Side-chain edits in a nanobody against a putative Frankia phosphatase

Target, a putative phosphatase from Frankia: MTSAVAESGGARTPAAVLFDMDGLLVDTERLWTRAQEDLAAHLGGVFTPEIKAALMGRGPDTALHLMLSLLGVDGSRFDEAARFVMGRIVELFAAPGAIVARPGAVDLLDALAAQGVPLALVSSSARVLMDHVLGAVGAARFQVSVAGDEVVHGKPDPEPYLRASRLLAAPPARCVVLEDSASGATAGLAAGCVTVLVPSTPRPPDVPADAVVPSLADVTPAWLAALVDRRTPREG

Starting nanobody (VHH), the binder: QVQLQESGGGLVQAGGSLRLSCVASGRNIADELMVWFRQAPGKERKFVAAIQGALLIYAESVKGRFTISRDNAKNTVHLQMNSLKPEDTAVYYCHSDDVDLEIDYWGKGTQVTVSS

Modelled complex:
Amino acid sequence: MTSAVAESGGARTPAAVLFDMDGLLVDTERLWTRAQEDLAAHLGGVFTPEIKAALMGRGPDTALHLMLSLLGVDGSRFDEAARFVMGRIVELFAAPGAIVARPGAVDLLDALAAQGVPLALVSSSARVLMDHVLGAVGAARFQVSVAGDEVVHGKPDPEPYLRASRLLAAPPARCVVLEDSASGATAGLAAGCVTVLVPSTPRPPDVPADAVVPSLADVTPAWLAALVDRRTPREG
Amino acid sequence: QVQLQESGGGLVQAGGSLRLSCVASGRNIADELMVWFRQAPGKERKFVAAIQGALLIYAESVKGRFTISRDNAKNTVHLQMNSLKPEDTAVYYCHSDDVDLEIDYWGKGTQVTVSS
């Protein structure tokens, strides 16, 4: 590198930062737990810690069938249960004050915006839920959003992050994905993005992310820029 | 690497029977939730039956006609399908998940066709 590179120093900003929603930007797990508790009560049962543990990480249809079985509820009530839980979660997301940003989330969004970094919100959640989160956090902060019902192949498939990257006209190799889950981090890596894991649970997922940090409060635009530069060095 | 391989599909007359098998490799299925799904042409993939230990779960549409079982020595899950109806026509998929890694494993599917 020449002395001109030293004078131009400093890492470039990422071409974009692509935020996961649930468990990363906002804490919505308690709303899902409440919806499941309400469903169990509606069905005449109790949502126990044992049932919660059995459902964790399962696909939605499998989880609901399993929940009905563990509650001793006849499978003929599956469609009723599915409608109830979806209606209830929408109500819970819509309640004033229900959507709570995770520590450091808003500060990071503002810091990135101050540097002109394009932002996307990318979620496995349906558009109707994402829109409530956007309303609570500030829709204007995100140039792009991609909901789970808007893609053919959801996380861990790279499609959601590739779609966000394309809509932002930001090459994936210069994008940063911020994720809390193994599924989402896998999607980010498969998209060719720099992928940072910010675990939402004490036992972090075992996935080969480019970095792991305990909180968004530990993330700065400069640090993200340095990560991108290490993966995609600037040509001098 | 985990692989699931289904077999046992075919063409059968209504009222007949078929036995599907799913052999797993790269993963011990003895304590795992193993699931059969099916997908009719132009339709969403739908839950059929699941087994985990002694727990047996059936979709309402197949209860009483289908039996899910497991052979741990062969690392294999079976779906015995009796009293087959034309609406059972679908590609049947074997599924396992690793909830800790958040990975879904799917077989390639086996076609079941029930003629009237």
């Amino acid at each position: 590198m020449t002395s001109a590179v030293a004078e131009s120093g400093g890492a470039r900003t990422p071409a974009a930062v692509l935020f996961d929603m649930d468990g990363l930007l906002v804490d919505t797990e308690r709303l899902w737990t409440r919806a499941q508790e309400d469903l169990a009560a509606h069905l005449g049962g109790v949502f126990t810690p044992e049932i919660k543990a059995a459902l964790m990480g399962r696909g939605p249809d499998t989880a609901l069938h399993l929940m009905l079985s563990l509650l001793g509820v006849d499978g003929s009530r599956f469609d009723e249960a599915a409608r109830f839980v979806m209606g209830r979660i929408v109500e819970l997301f819509a309640a004033p004050g229900a959507i709570v940003a995770r520590p450091g989330a808003v500060d990071l969004l503002d810091a990135l915006a101050a540097q002109g970094v394009p932002l996307a919100l990318v979620s496995s959640s349906a558009r109707v839920l994402m829109d409530h989160v956007l309303g609570a956090v500030g829709a204007a902060r995100f140039q792009v959003s991609v909901a789970g019902d808007e893609v053919v192949h959801g996380k861990p498939d790279p499609e959601p992050y590739l779609r966000a990257s394309r809509l932002l006209a930001a090459p994936p190799a210069r994008c940063v994905v911020l994720e809390d889950s193994a599924s989402g981090a896998t999607a980010g890596l498969a998209a060719g993005c720099v992928t940072v894991l910010v675990p939402s649970t004490p036992r972090p997922p075992d996935v080969p992310a480019d970095a792991v940090v305990p909180s968004l409060a530990d993330v700065t635009p400069a640090w993200l820029a340095a990560l991108v530069d290490r993966r995609t060095p600037r040509e001098g | 690497q985990v692989q699931l391989q289904e077999s046992g599909g075919g063409l059968v007359q209504a009222g007949g029977s078929l036995r599907l098998s799913c052999v797993a490799s790269g993963r011990n299925i003895a304590d795992e939730l193993m699931v059969w799904f099916r997908q009719a042409p132009g339709k969403e993939r739908k839950f059929v039956a699941a087994i985990q230990g002694a727990l047996l779960i059936y979709a309402e549409s197949v209860k009483g006609r289908f039996t899910i079982s497991r052979d741990n020595a062969k690392n294999t899950v079976h779906l015995q399908m009796n009293s087959l109806k034309p609406e059972d026509t679908a590609v049947y998929y074997c599924h396992s998940d690793d909830v800790d890694l958040e990975i879904d494993y799917w077989g390639k599917g086996t076609q079941v066709t029930v003629s009237s």

The modelled site included a target loop bearing R58, a helix presenting T62, H65, L66 and S69, the following loop around D74, and a separate patch at A182 and S183. Numbering is sequential along each chain and follows no antibody scheme.

All structures and changes in binding were computed, and none was measured. Each candidate was made from and compared with the reference, the best design up to that point.

The first candidate carried L55->D in CDR2, where leucine grazed target L66, S69 and L70. It ranked far lower than the reference. It could not be placed reliably on the target, perhaps because a charged carboxylate is costly to bury beside two leucines.

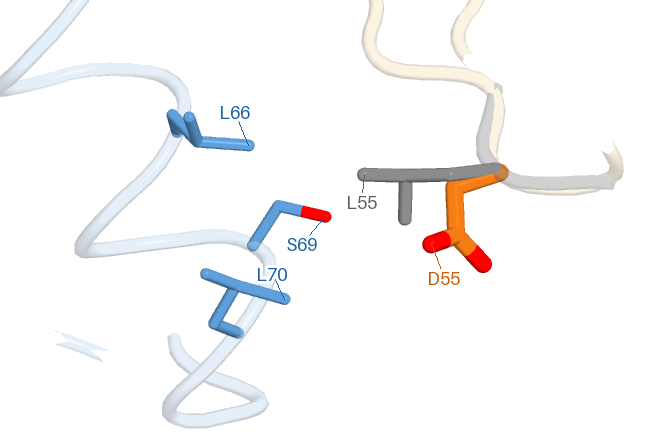
L55->D is laid onto the reference pose near target L66, S69 and L70, with the old side chain gray, the new one orange and target residues blue. The close-ups each come from a single predicted structure, whose polar contacts are dashed; a bond that most other predictions lack is treated as absent in the text.

The edit I57->F changed a CDR2 isoleucine that rested against target H65, L66 and S69. It was predicted to destabilize the complex greatly. No dependable binding geometry emerged, and the rigid ring was probably too bulky for the space against the helix.

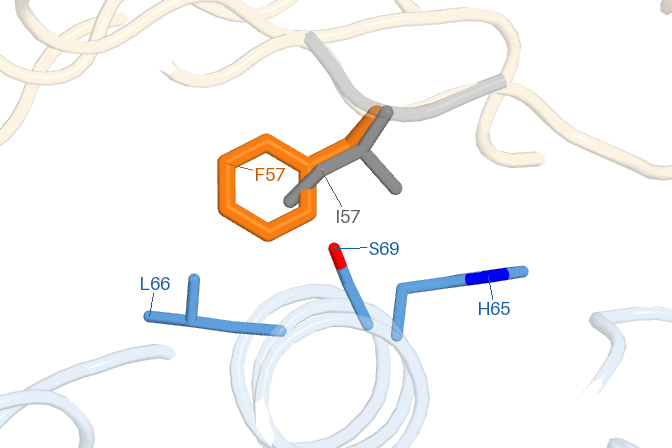
I57->F is laid onto the reference pose beside target H65, L66 and S69.

In CDR3, D97->Q replaced an aspartate that formed a salt bridge with target R58. This candidate fell far below the reference, and its placement was uncertain. Glutamine can form hydrogen bonds but has no charge, so losing the ion pair was a likely cause.

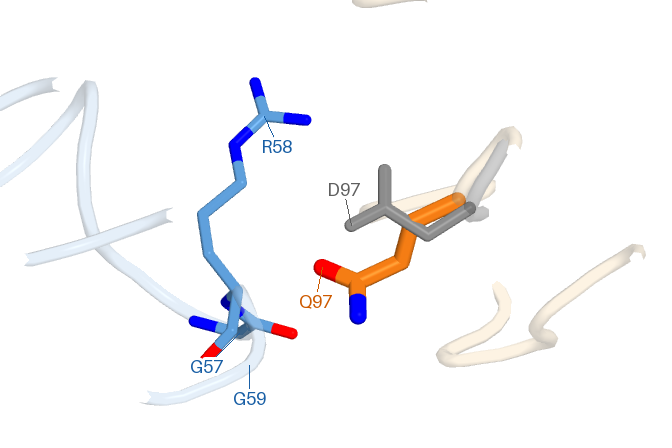
D97->Q is laid onto the reference pose beside target G57, R58 and G59.

The next candidate combined L55->H, at the leucine skimming the target helix, with D97->E, at the partner of target R58. It ranked far lower and had no trustworthy pose. Glutamate keeps the charge but reaches farther, and histidine is more polar than leucine, so either edit could have been responsible.

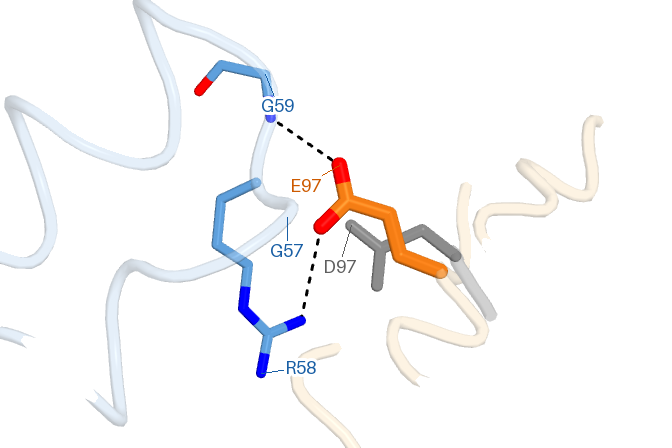
D97->E is shown with target G57, R58 and G59.

In CDR1, L33->F altered a leucine lying against target R58. The edit was predicted to destabilize the complex. The new contacts could not be established, but a flat ring may have fitted this spot less well than a smaller, branched side chain.

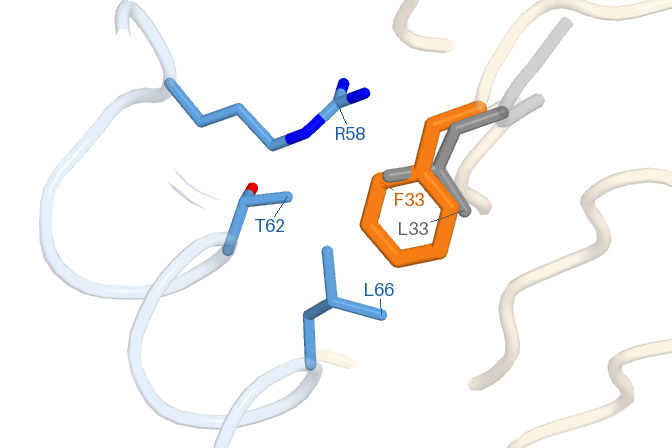
L33->F is shown with target R58, T62 and L66.

D100->Y replaced a CDR3 aspartate in marginal contact with target R203. The candidate ranked lower. Tyrosine found no lasting partner, which suggested that an attraction to the arginine had been given up with nothing in return.

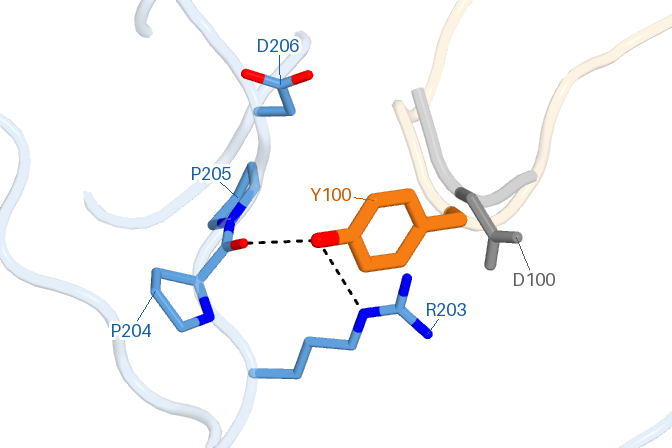
D100->Y is shown with target R203, P204, P205 and D206.

I57->V removed one carbon from the isoleucine that met target H65, L66 and S69. It was predicted to stabilize the complex, and this candidate became the reference. Valine kept the contacts with H65 and S69, while binder L33 now reached target L66 and binder E60 reached target G75. The shorter side chain may have let its neighbours settle closer to the target.

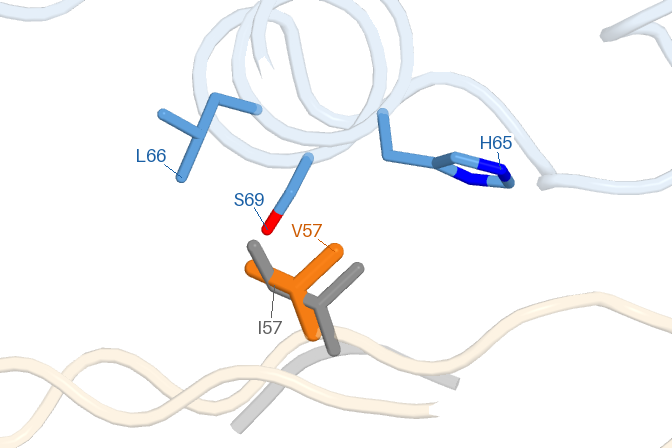
I57->V is shown with target H65, L66 and S69.

L33->Q and V57->Q together changed the leucine touching target R58 and L66 and the valine touching target H65 and S69. The pair ranked far lower, with no reliable pose. Polar amides probably suited these packed positions poorly, since burying them costs hydrogen bonds to water, though the two effects could not be separated.

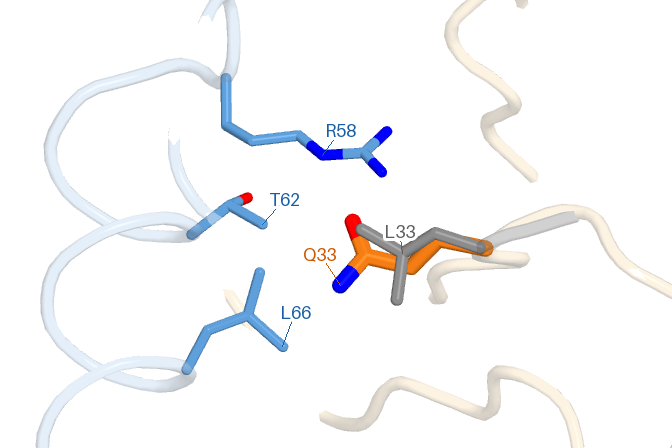
L33->Q is laid onto the reference pose beside target R58, T62 and L66.

Another candidate paired A54->S, at a CDR2 position with no persistent target contact, with V57->I, at the valine against target H65 and S69. It ranked lower. Serine engaged nothing steadily, while isoleucine regained target L66 and binder L33 lost it. This mirrored the earlier single edit at position 57 and pointed to isoleucine as the likely cause, without excluding an effect of serine.

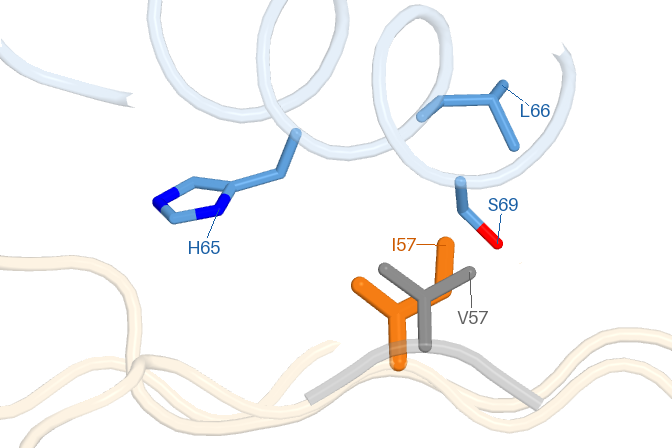
V57->I is shown with target H65, L66 and S69.

Y58->S replaced a CDR2 tyrosine that only brushed target H65. A large destabilization of the complex was predicted. Serine brushed H65 too, and elsewhere binder E102 lost a contact with target S181. These changes did not explain so large a drop, and the ring may instead have supported the nanobody's own structure.

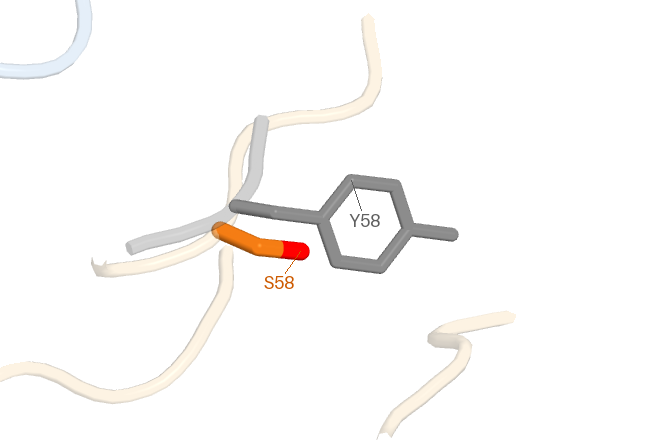
Y58->S is shown with no target residue near enough to be drawn.

N28->T changed a CDR1 residue lacking a regular target partner, and Q52->F changed a CDR2 glutamine in faint contact with target R58. The combination ranked higher, and both edits entered the reference. Threonine remained unengaged, whereas phenylalanine lay against target A54. That nonpolar contact was a plausible source of the gain, although neither edit was tested alone.

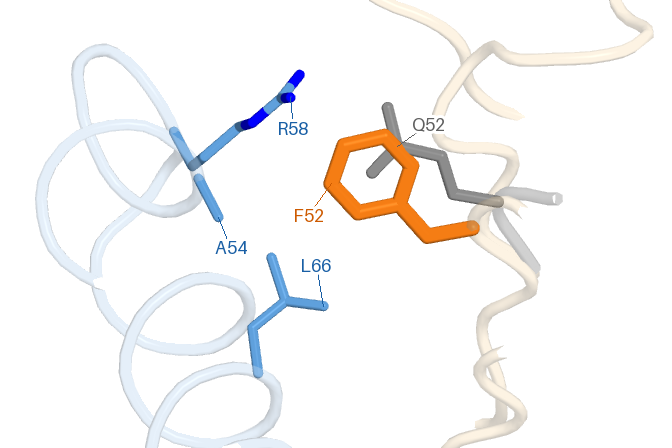
Q52->F is shown with target A54, R58 and L66.

F52->W, at the ring touching target A54, was then combined with D97->N, at the salt bridge to target R58. Together they were predicted to destabilize the complex severely, and the pose was unresolved. Asparagine resembles aspartate in size but lacks its charge, echoing D97->Q, though tryptophan's bulk could also have mattered.

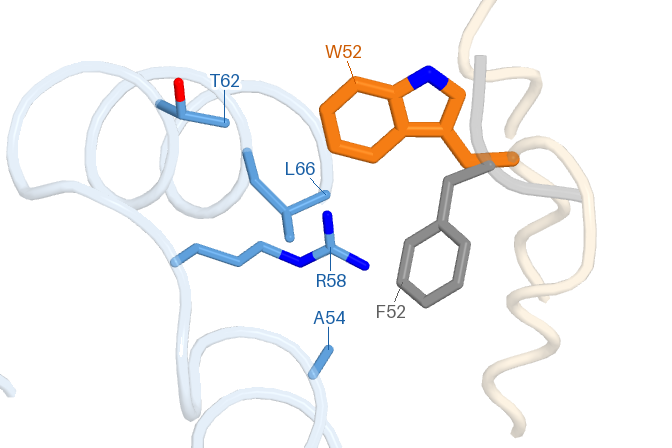
F52->W is shown with target A54, R58, T62 and L66.

L101->K and E102->G changed adjacent CDR3 residues. The leucine had lightly touched target A182, while the glutamate had leaned on A182 and hydrogen-bonded to the backbone of target A182 and S183. This candidate ranked higher and became the reference. Binder K101 made a backbone hydrogen bond to target T186 and lay against D206, while binder G102 only skimmed target P156, A182, S183 and T186. Binder D100 gained a backbone-to-backbone hydrogen bond with target D206, and binder D104 met target P156. Glycine's flexibility, lysine's charge near an aspartate, or both may have helped the loop reseat.

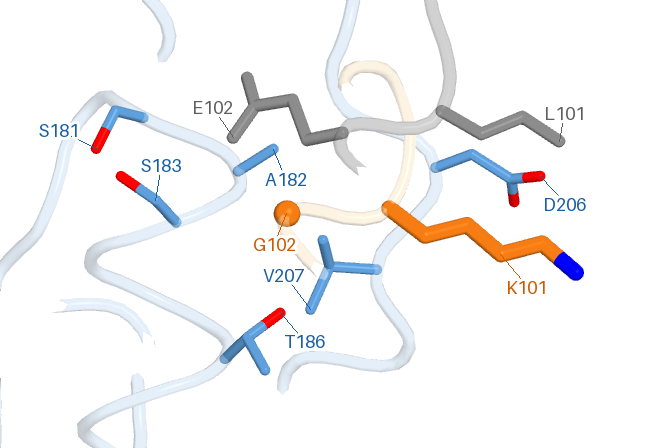
L101->K and E102->G are shown with target S181, A182, S183, T186, D206 and V207.

L55->I changed a leucine that by now sat against target S69 and L70, and K101->M changed the lysine engaging target T186 and D206. The pair was predicted to destabilize the complex. Methionine preserved both of lysine's contacts, but isoleucine kept only L70, and target L66 switched from binder L33 to binder F52. Altered packing along the helix or the loss of positive charge near target D206 could each have accounted for the result.

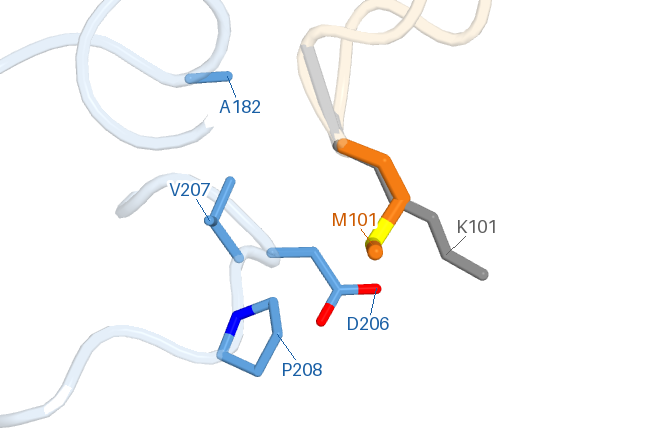
K101->M is shown with target A182, D206, V207 and P208.

The best design overall carried N28->T, Q52->F, I57->V, L101->K and E102->G. It ranked far higher than the start, and its interface was predicted with confidence.

Final nanobody: QVQLQESGGGLVQAGGSLRLSCVASGRTIADELMVWFRQAPGKERKFVAAIFGALLVYAESVKGRFTISRDNAKNTVHLQMNSLKPEDTAVYYCHSDDVDKGIDYWGKGTQVTVSS

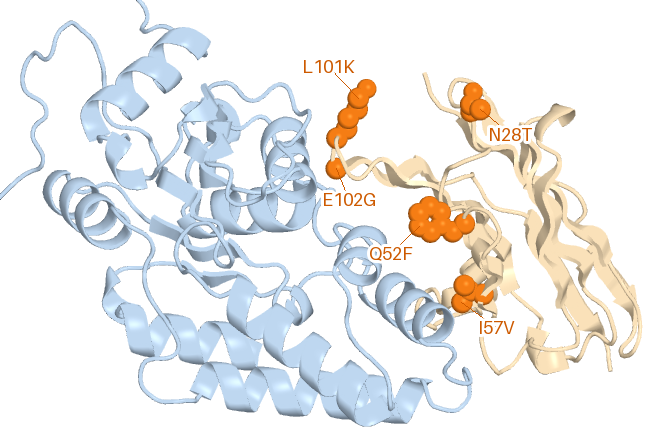
The whole final complex is shown with the target pale blue, the binder pale orange and side chains differing from the start as orange spheres.

Along the target helix, the predictions favored modestly sized nonpolar side chains: binder L33 against target L66 and the nearby R58, binder L55 against target S69 and L70, and binder V57 against target H65 and S69. They also favored keeping binder Y58 and, less certainly, phenylalanine at position 52. The binder's unedited framework added F47 against target T62 and H65, E60 against target G75 and S76, and a salt bridge from K63 to target D74.

In CDR3, the predictions favored aspartates at 97 and 100, paired with target R58 and R203, with binder V99 beside target G57 and R58. They preferred lysine and glycine together at 101 and 102, where the loop formed backbone hydrogen bonds to target T186 and D206. They argued against phenylalanine at binder positions 33 and 57, removing the charge at 97 or 100, and shrinking Y58 to serine. Partly on the evidence of paired edits, they also disfavored polar or charged side chains at 33, 55 and 57.